The target was the bacterial protein HicA: MNKSHRSTLLAIFSLPVPATLEWRKIESLFVALGAQTIEGNGSRVRFELNGIIGTFHRPHPAKEAKPYQVKDARAFLENAGVKP

The starting design was a 93-residue minibinder: SKLAELERYDPIFDRVVADIYRRYDFSAKEKRELKDAFFRVFNGAADLAALNPNLTLADALDGHDVEGAEGLPPELKPYMREFRREMLDWLAR

Structure prediction before any mutation:
Amino acid sequence: MNKSHRSTLLAIFSLPVPATLEWRKIESLFVALGAQTIEGNGSRVRFELNGIIGTFHRPHPAKEAKPYQVKDARAFLENAGVKP
Amino acid sequence: SKLAELERYDPIFDRVVADIYRRYDFSAKEKRELKDAFFRVFNGAADLAALNPNLTLADALDGHDVEGAEGLPPELKPYMREFRREMLDWLAR
């Protein structure tokens, strides 16, 4: 896991929830942590990590994750046993 | 499997959203706002059902839809009730 992934991990766990975090960085972090990516129809995507499944819609047309998407990413990582 | 169960619901979600869009003349912005709200309610109910083996997705949806549309314009909130009703109808089949 590189410095960019570490920064993304810390941002996901930040309070208040960041408004500027790009979804592609969150997704890249999940893959770097070993999550399996499961593409769905349209913008739907799931990740599986340590037996935990997280379901997301990629934001569009914006590139930034919405606050609820960051909160969902945090919960996914917590449930999968990942700590900042 | 848990993934197979979730994937079985995907076409139901997509169908209900498409049906609602077809009934009304929503702008592109309204469709994006509604889809985000529908997804948040659906995903929240699915997560709750996954964590509780005695709770079905239908049970979770039936109890979940109070003000579940954070940031949704008030004029769009009635469509959340329609979404929940349509999902429950499909899940009962």

The site lay mainly on the strands of HicA. From binder helix 1, Leu3 and Leu6 rested on target Ile38 and Ile53, while Asp10 formed salt bridges with Arg44 and Arg46, and Asp14 with Arg44. Helix 2 crossed target Thr55, Phe56 and His57 and reached Lys66 and Tyr68. All structures and binding effects described here were computed, and would need testing by experiment.

The first step, D47N, replaced a helix 2 aspartate that had no stable contact with HicA. The modelled interface improved greatly, and the variant became the parent, the best design so far. Asn47 lay against target Thr55 and hydrogen-bonded to its backbone, while binder Asn43 moved its hydrogen bond from that backbone to His57. Binder Leu6 gained a backbone hydrogen bond to Arg46, and Phe39 lost contact with target Thr55 and Phe56. A neutral amide, which can donate hydrogen bonds and is easier to bury, probably suited this strand better than a carboxylate.

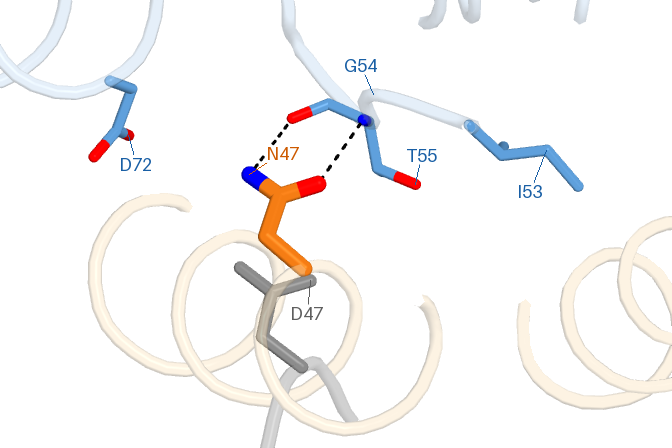
D47N beside target Gly54, Thr55 and Asp72, with the old side chain gray, the new one orange and target residues blue. Throughout, dashed lines are the polar contacts of just the one model drawn; the description keeps to bonds found in a majority of the models.

K2L/A46L altered residues touching target Ile53 and Thr55, respectively. The pair was predicted to be harmless but offered no gain, so the parent stayed. The leucines kept the same partners, suggesting that extra hydrophobic surface had little to add there.

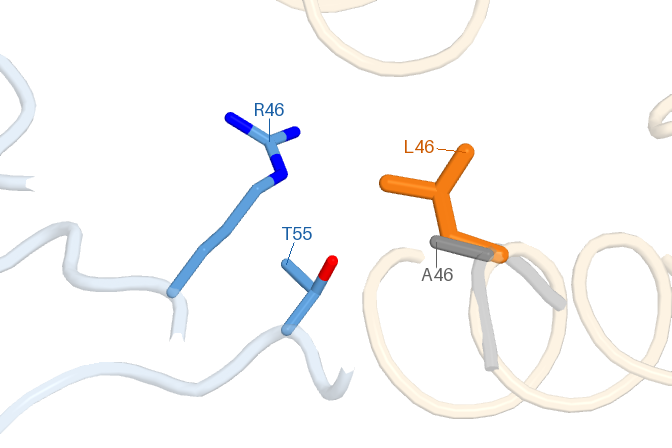
A46L with target Arg46 and Thr55.

D10E/R40L lengthened the acid paired with target Arg44 and Arg46 and replaced the arginine lying on target Tyr68. Predicted binding was much worse. Leu40 still met Tyr68, but Glu10 lost the salt bridge to Arg44, and binder Asn43 lost its hydrogen bond to His57. These polar losses may have outweighed a new bridge from binder Glu70 to target Lys71.

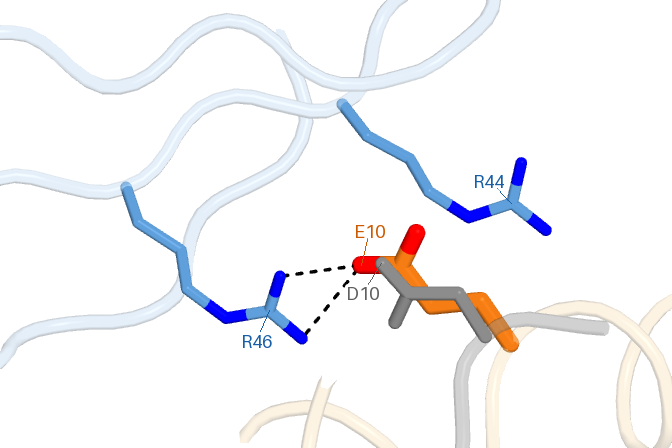
D10E with target Arg44 and Arg46.

In L3Y/A46R, larger side chains replaced those contacting target Ile38 and Thr55. The modelled interface deteriorated sharply, and the binder could not be placed reliably. Crowding, or repulsion between the new arginine and target Arg46, was possible, but there were no dependable contacts to judge from.

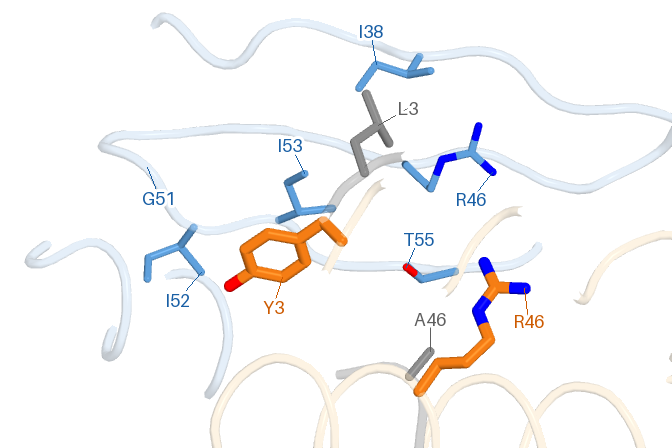
L3Y/A46R with target Ile38, Arg46, Ile53 and Thr55.

F39I removed an aromatic ring from beside target His57. Predicted binding was essentially unchanged, and the parent was retained. Ile39 maintained the His57 contact, so the ring appeared dispensable.

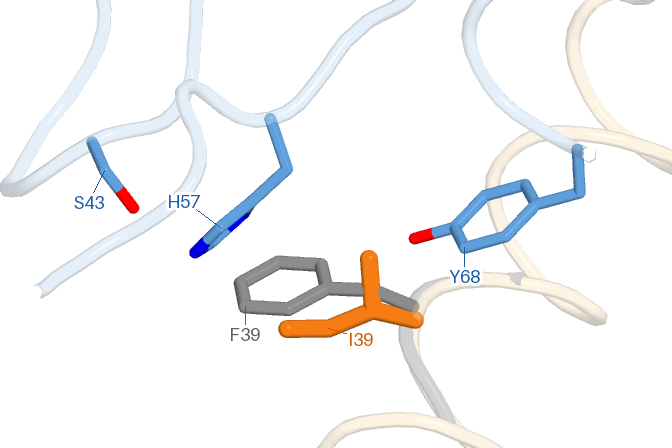
F39I with target Ser43, His57 and Tyr68.

D10E was next made alone, at the aspartate bridging target Arg44 and Arg46. The variant was predicted to bind more weakly. Glu10 kept the same packing and salt bridges, so the contacts did not explain the loss; the longer chain may have reached the arginines with poorer geometry.

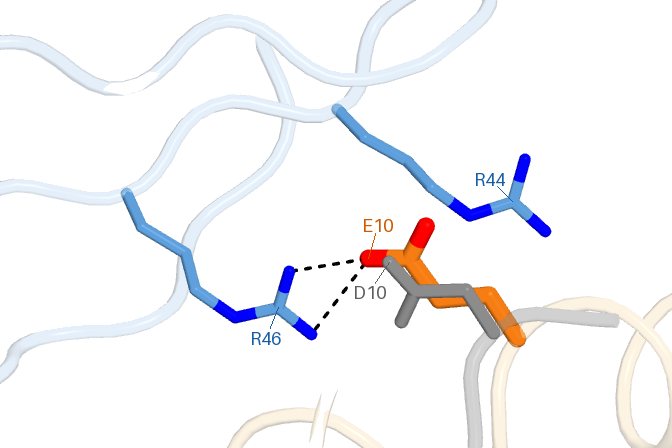
D10E beside target Arg44 and Arg46.

L51N put a polar residue where leucine had leaned on target Ile52 and Asn79. It was predicted to be harmless, though it was not carried forward. Asn51 only grazed those residues and Ile53, implying that this packing contributed little.

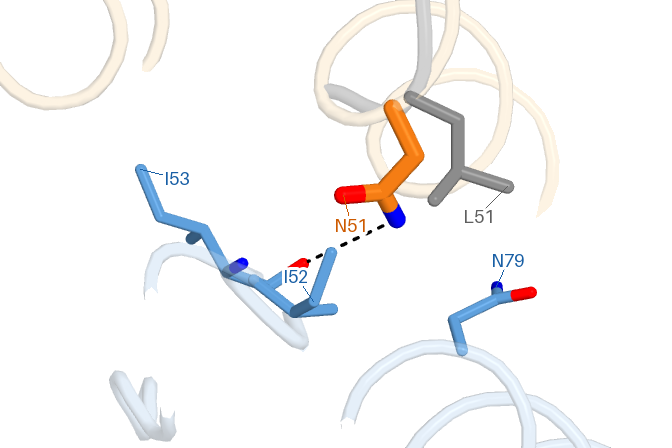
L51N with target Ile52, Ile53 and Asn79.

L6Q/A46Q placed glutamines at positions packed against target Ile53 and Thr55. The modelled interaction got weaker. Gln6 retained the backbone hydrogen bond to target Arg46 but no longer covered Ile53, and Gln46 made only marginal contact. Lost nonpolar packing was a likely cause, although neither substitution was isolated.

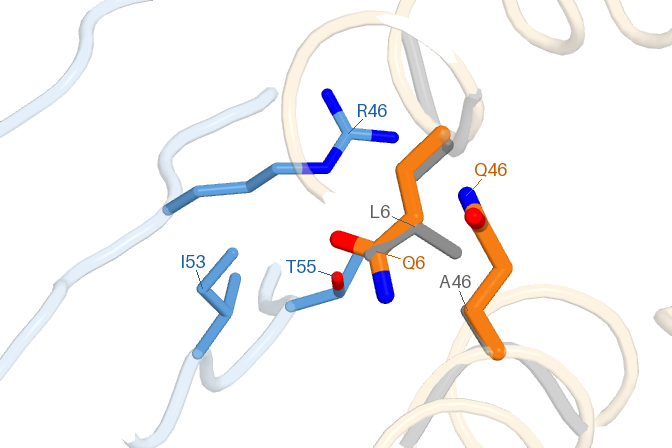
L6Q/A46Q with target Arg46, Ile53 and Thr55.

R40Y/N47D changed the arginine on target Tyr68 and returned the asparagine bonded to target Thr55 to aspartate. This design was predicted to bind far worse. Tyr40 stayed on Tyr68, and Asp47 even hydrogen-bonded to Thr55, but the bond from binder Asn43 to His57 disappeared, as did packing by binder Lys2 and Ala46. Given the first step, burying a charge at position 47 plausibly cost more than its contacts repaid.

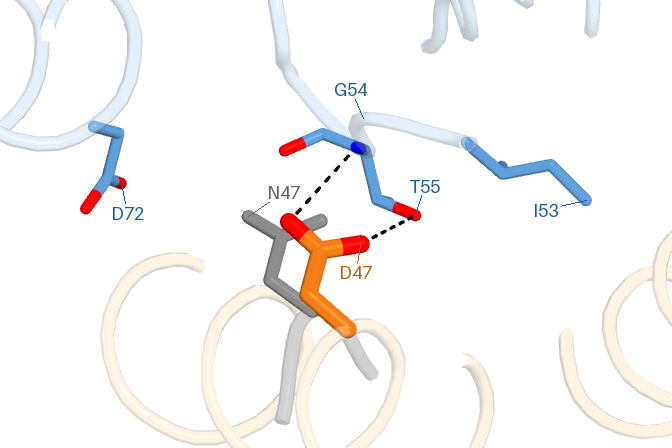
N47D with target Gly54, Thr55 and Asp72.

N47S shortened the same Thr55-bound asparagine without adding charge. It was predicted to be very harmful. Ser47 preserved the hydrogen bond to the target backbone but not the packing on Thr55, suggesting that the position required a close fit as well as a bond.

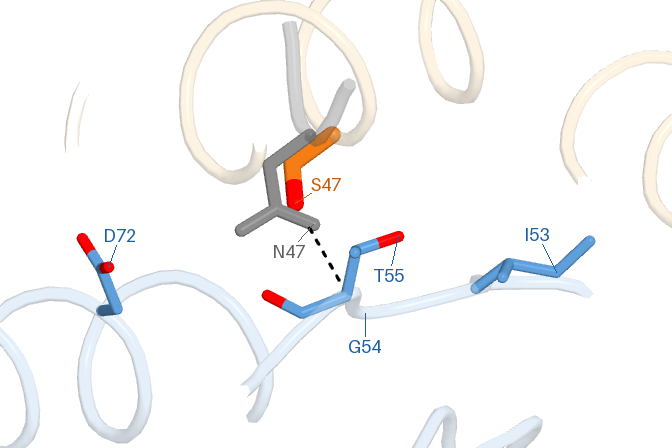
N47S with target Gly54, Thr55 and Asp72.

Y24N/R40Y combined a substitution at a loop position lacking steady target contact with another at the arginine on target Tyr68. The modelled interface deteriorated. Asn24 stayed out of the interface, and Tyr40 still touched Tyr68. A bulky ring at position 40 may have fitted poorly, but an effect on the binder's loop could not be excluded.

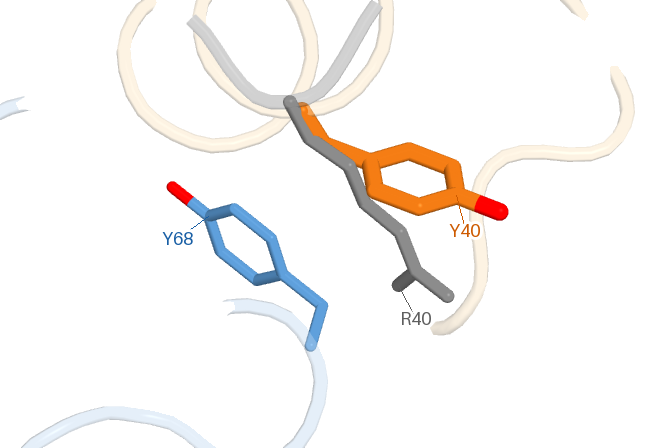
R40Y with target Tyr68.

D10G/F42V removed the acid engaging target Arg44 and Arg46 and shrank a phenylalanine that brushed Arg46. The modelled interaction became much weaker. Gly10 scarcely reached Arg44, and Val42 had no lasting target contact. Loss of the salt bridges was the likeliest cause, though Val42 may have contributed.

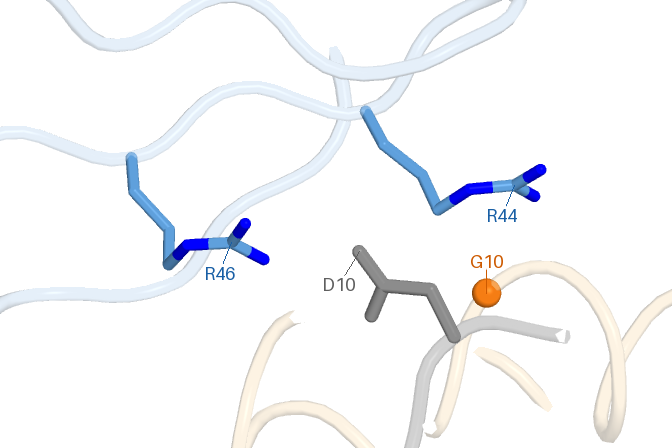
D10G with target Arg44 and Arg46.

F39T/R40Q introduced smaller, neutral polar residues at the contacts with target His57 and Tyr68. The variant was predicted to bind more tightly and became the parent. Thr39 and Gln40 kept those partners, while Glu70, in a binder loop, now lay against Tyr68 and hydrogen-bonded to its backbone. Together, the smaller side chains may have let that loop approach.

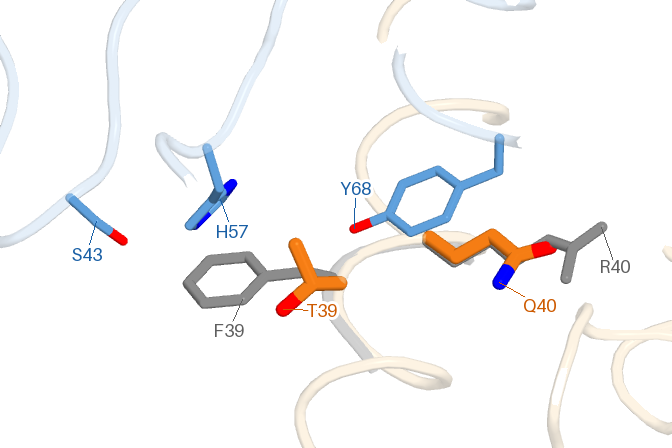
F39T/R40Q with target Ser43, His57 and Tyr68.

K2D/L3Q altered the start of helix 1, where it met target Ile53 and Ile38. The pair was predicted to be harmful. Gln3 remained on Ile38, but Asp2 nearly lost Ile53. The isoleucines were probably better covered by leucine and the long aliphatic stem of lysine.

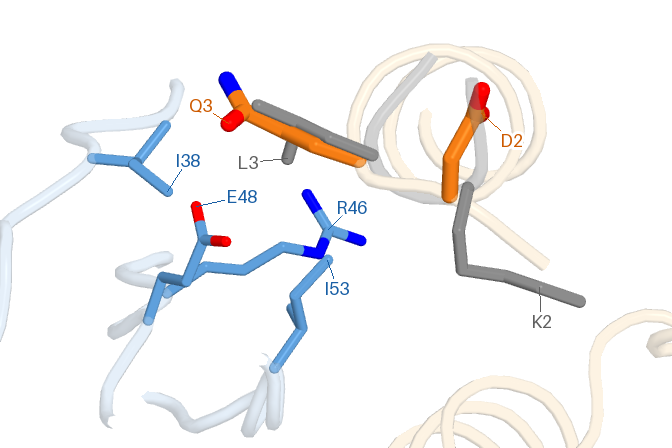
K2D/L3Q with target Ile38, Arg46, Glu48 and Ile53.

F42Y/N43D changed a phenylalanine that skimmed target Arg44 and Arg46, and an asparagine that touched target Thr55 and Phe56 and hydrogen-bonded to His57. The modelled interface improved, and both substitutions were carried forward. Tyr42 remained peripheral, whereas Asp43 added packing on His57 and bonded to both its backbone and its side chain. A carboxylate accepts hydrogen bonds through either oxygen, which could explain the gain, although the substitutions were not separated.

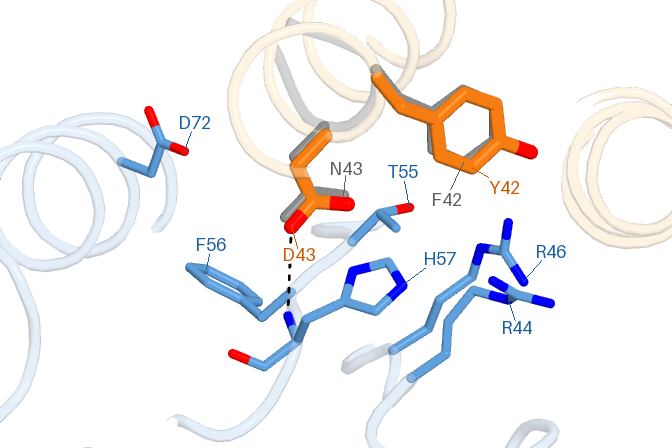
F42Y/N43D with target Arg44, Arg46, Thr55, Phe56 and His57.

D10E/A50D extended the acid at target Arg44 and Arg46 and replaced an alanine in glancing contact with target Ile53. Binding was predicted to be far weaker. Glu10 kept its salt bridges, and Asp50 met Ile53 and bonded to its backbone, but binder Lys2 and Leu6 came away from that isoleucine. The lost packing may have compounded the penalty seen with D10E alone.

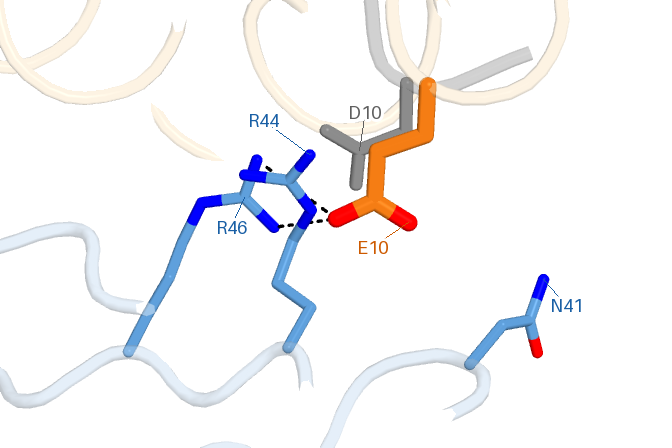
D10E with target Asn41, Arg44 and Arg46.

D10Y exchanged the same salt-bridging aspartate for an aromatic residue. The modelled interface deteriorated markedly. Tyr10 lay against target Arg44 and Arg46 but could not pair with their charges, and a new bridge from binder Glu7 to Arg46 apparently failed to compensate.

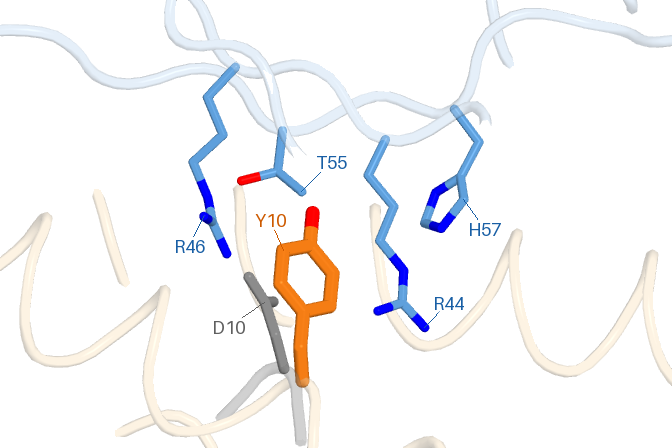
D10Y with target Arg44, Arg46, Thr55 and His57.

T39P replaced the helix 2 threonine adjoining target His57. The design was predicted to bind much worse. Pro39 touched target Thr55 and His57, but binder Lys2, Leu6 and Asn47 lost interactions with Ile53, Arg46 and Gly54, respectively. Proline lacks the amide hydrogen that a helix relies on, and may have distorted helix 2 and shifted the binder.

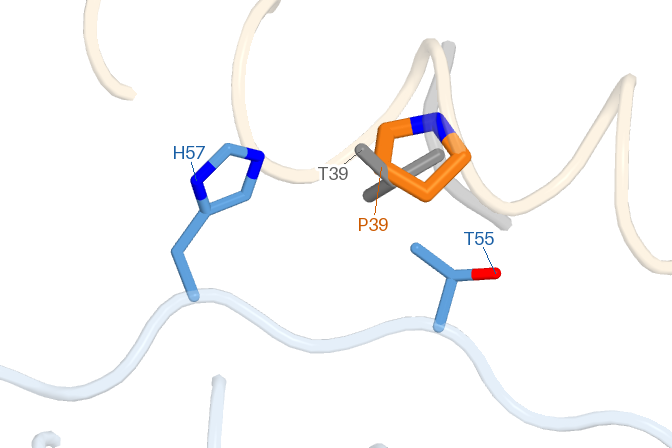
T39P with target Thr55 and His57, the old binder superimposed on the new pose.

L6V/N47E shortened the leucine on target Ile53 and put an acid in place of the asparagine on target Gly54 and Thr55. The modelled interaction got far weaker, and no trustworthy arrangement of the complex emerged. Contacts therefore gave no explanation, although a charge penalty at position 47 would agree with the aspartate variants.

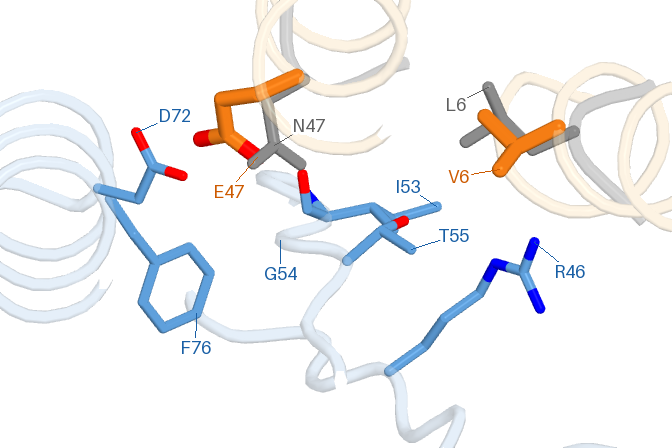
L6V/N47E with target Arg46, Ile53, Gly54, Thr55 and Asp72.

The best design carried F39T/R40Q/F42Y/N43D/D47N, had a confidently modelled interface and was predicted to bind far better than the start. Its sequence was: SKLAELERYDPIFDRVVADIYRRYDFSAKEKRELKDAFTQVYDGAANLAALNPNLTLADALDGHDVEGAEGLPPELKPYMREFRREMLDWLAR

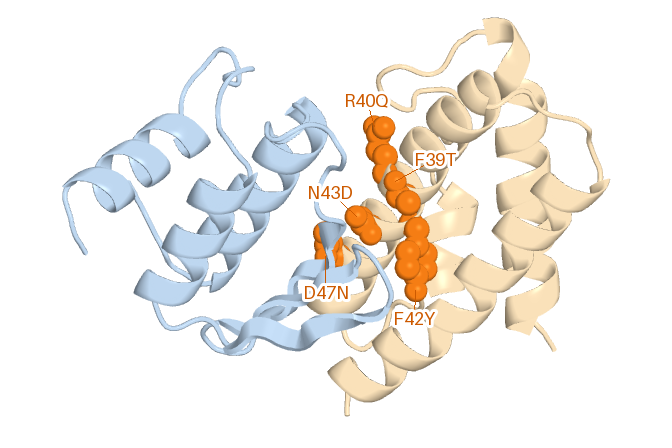
The final complex, with HicA pale blue, the binder pale orange and side chains that differ from the start as orange spheres.

Overall, the predictions favored precisely sized polar side chains at three binder positions: Asp10 pairing with target Arg44 and Arg46, Asn47 fitting against Thr55 and bonding to its backbone, and Asp43, introduced together with Tyr42, engaging His57. They also favored aliphatic cover for target Ile38 and Ile53 from binder positions 2, 3 and 6, and the modest, neutral pair Thr39 and Gln40 at target His57 and Tyr68, with binder Glu70 alongside. Isoleucine at 39, asparagine at 51 and leucines at 2 and 46 were tolerated. The predictions argued against lengthening or removing the acid at 10, serine or an acid at 47, and proline at 39. On the less certain evidence of paired substitutions, they also disfavored tyrosine at 3 or 40, long polar residues at 46, and polar replacements facing the target isoleucines.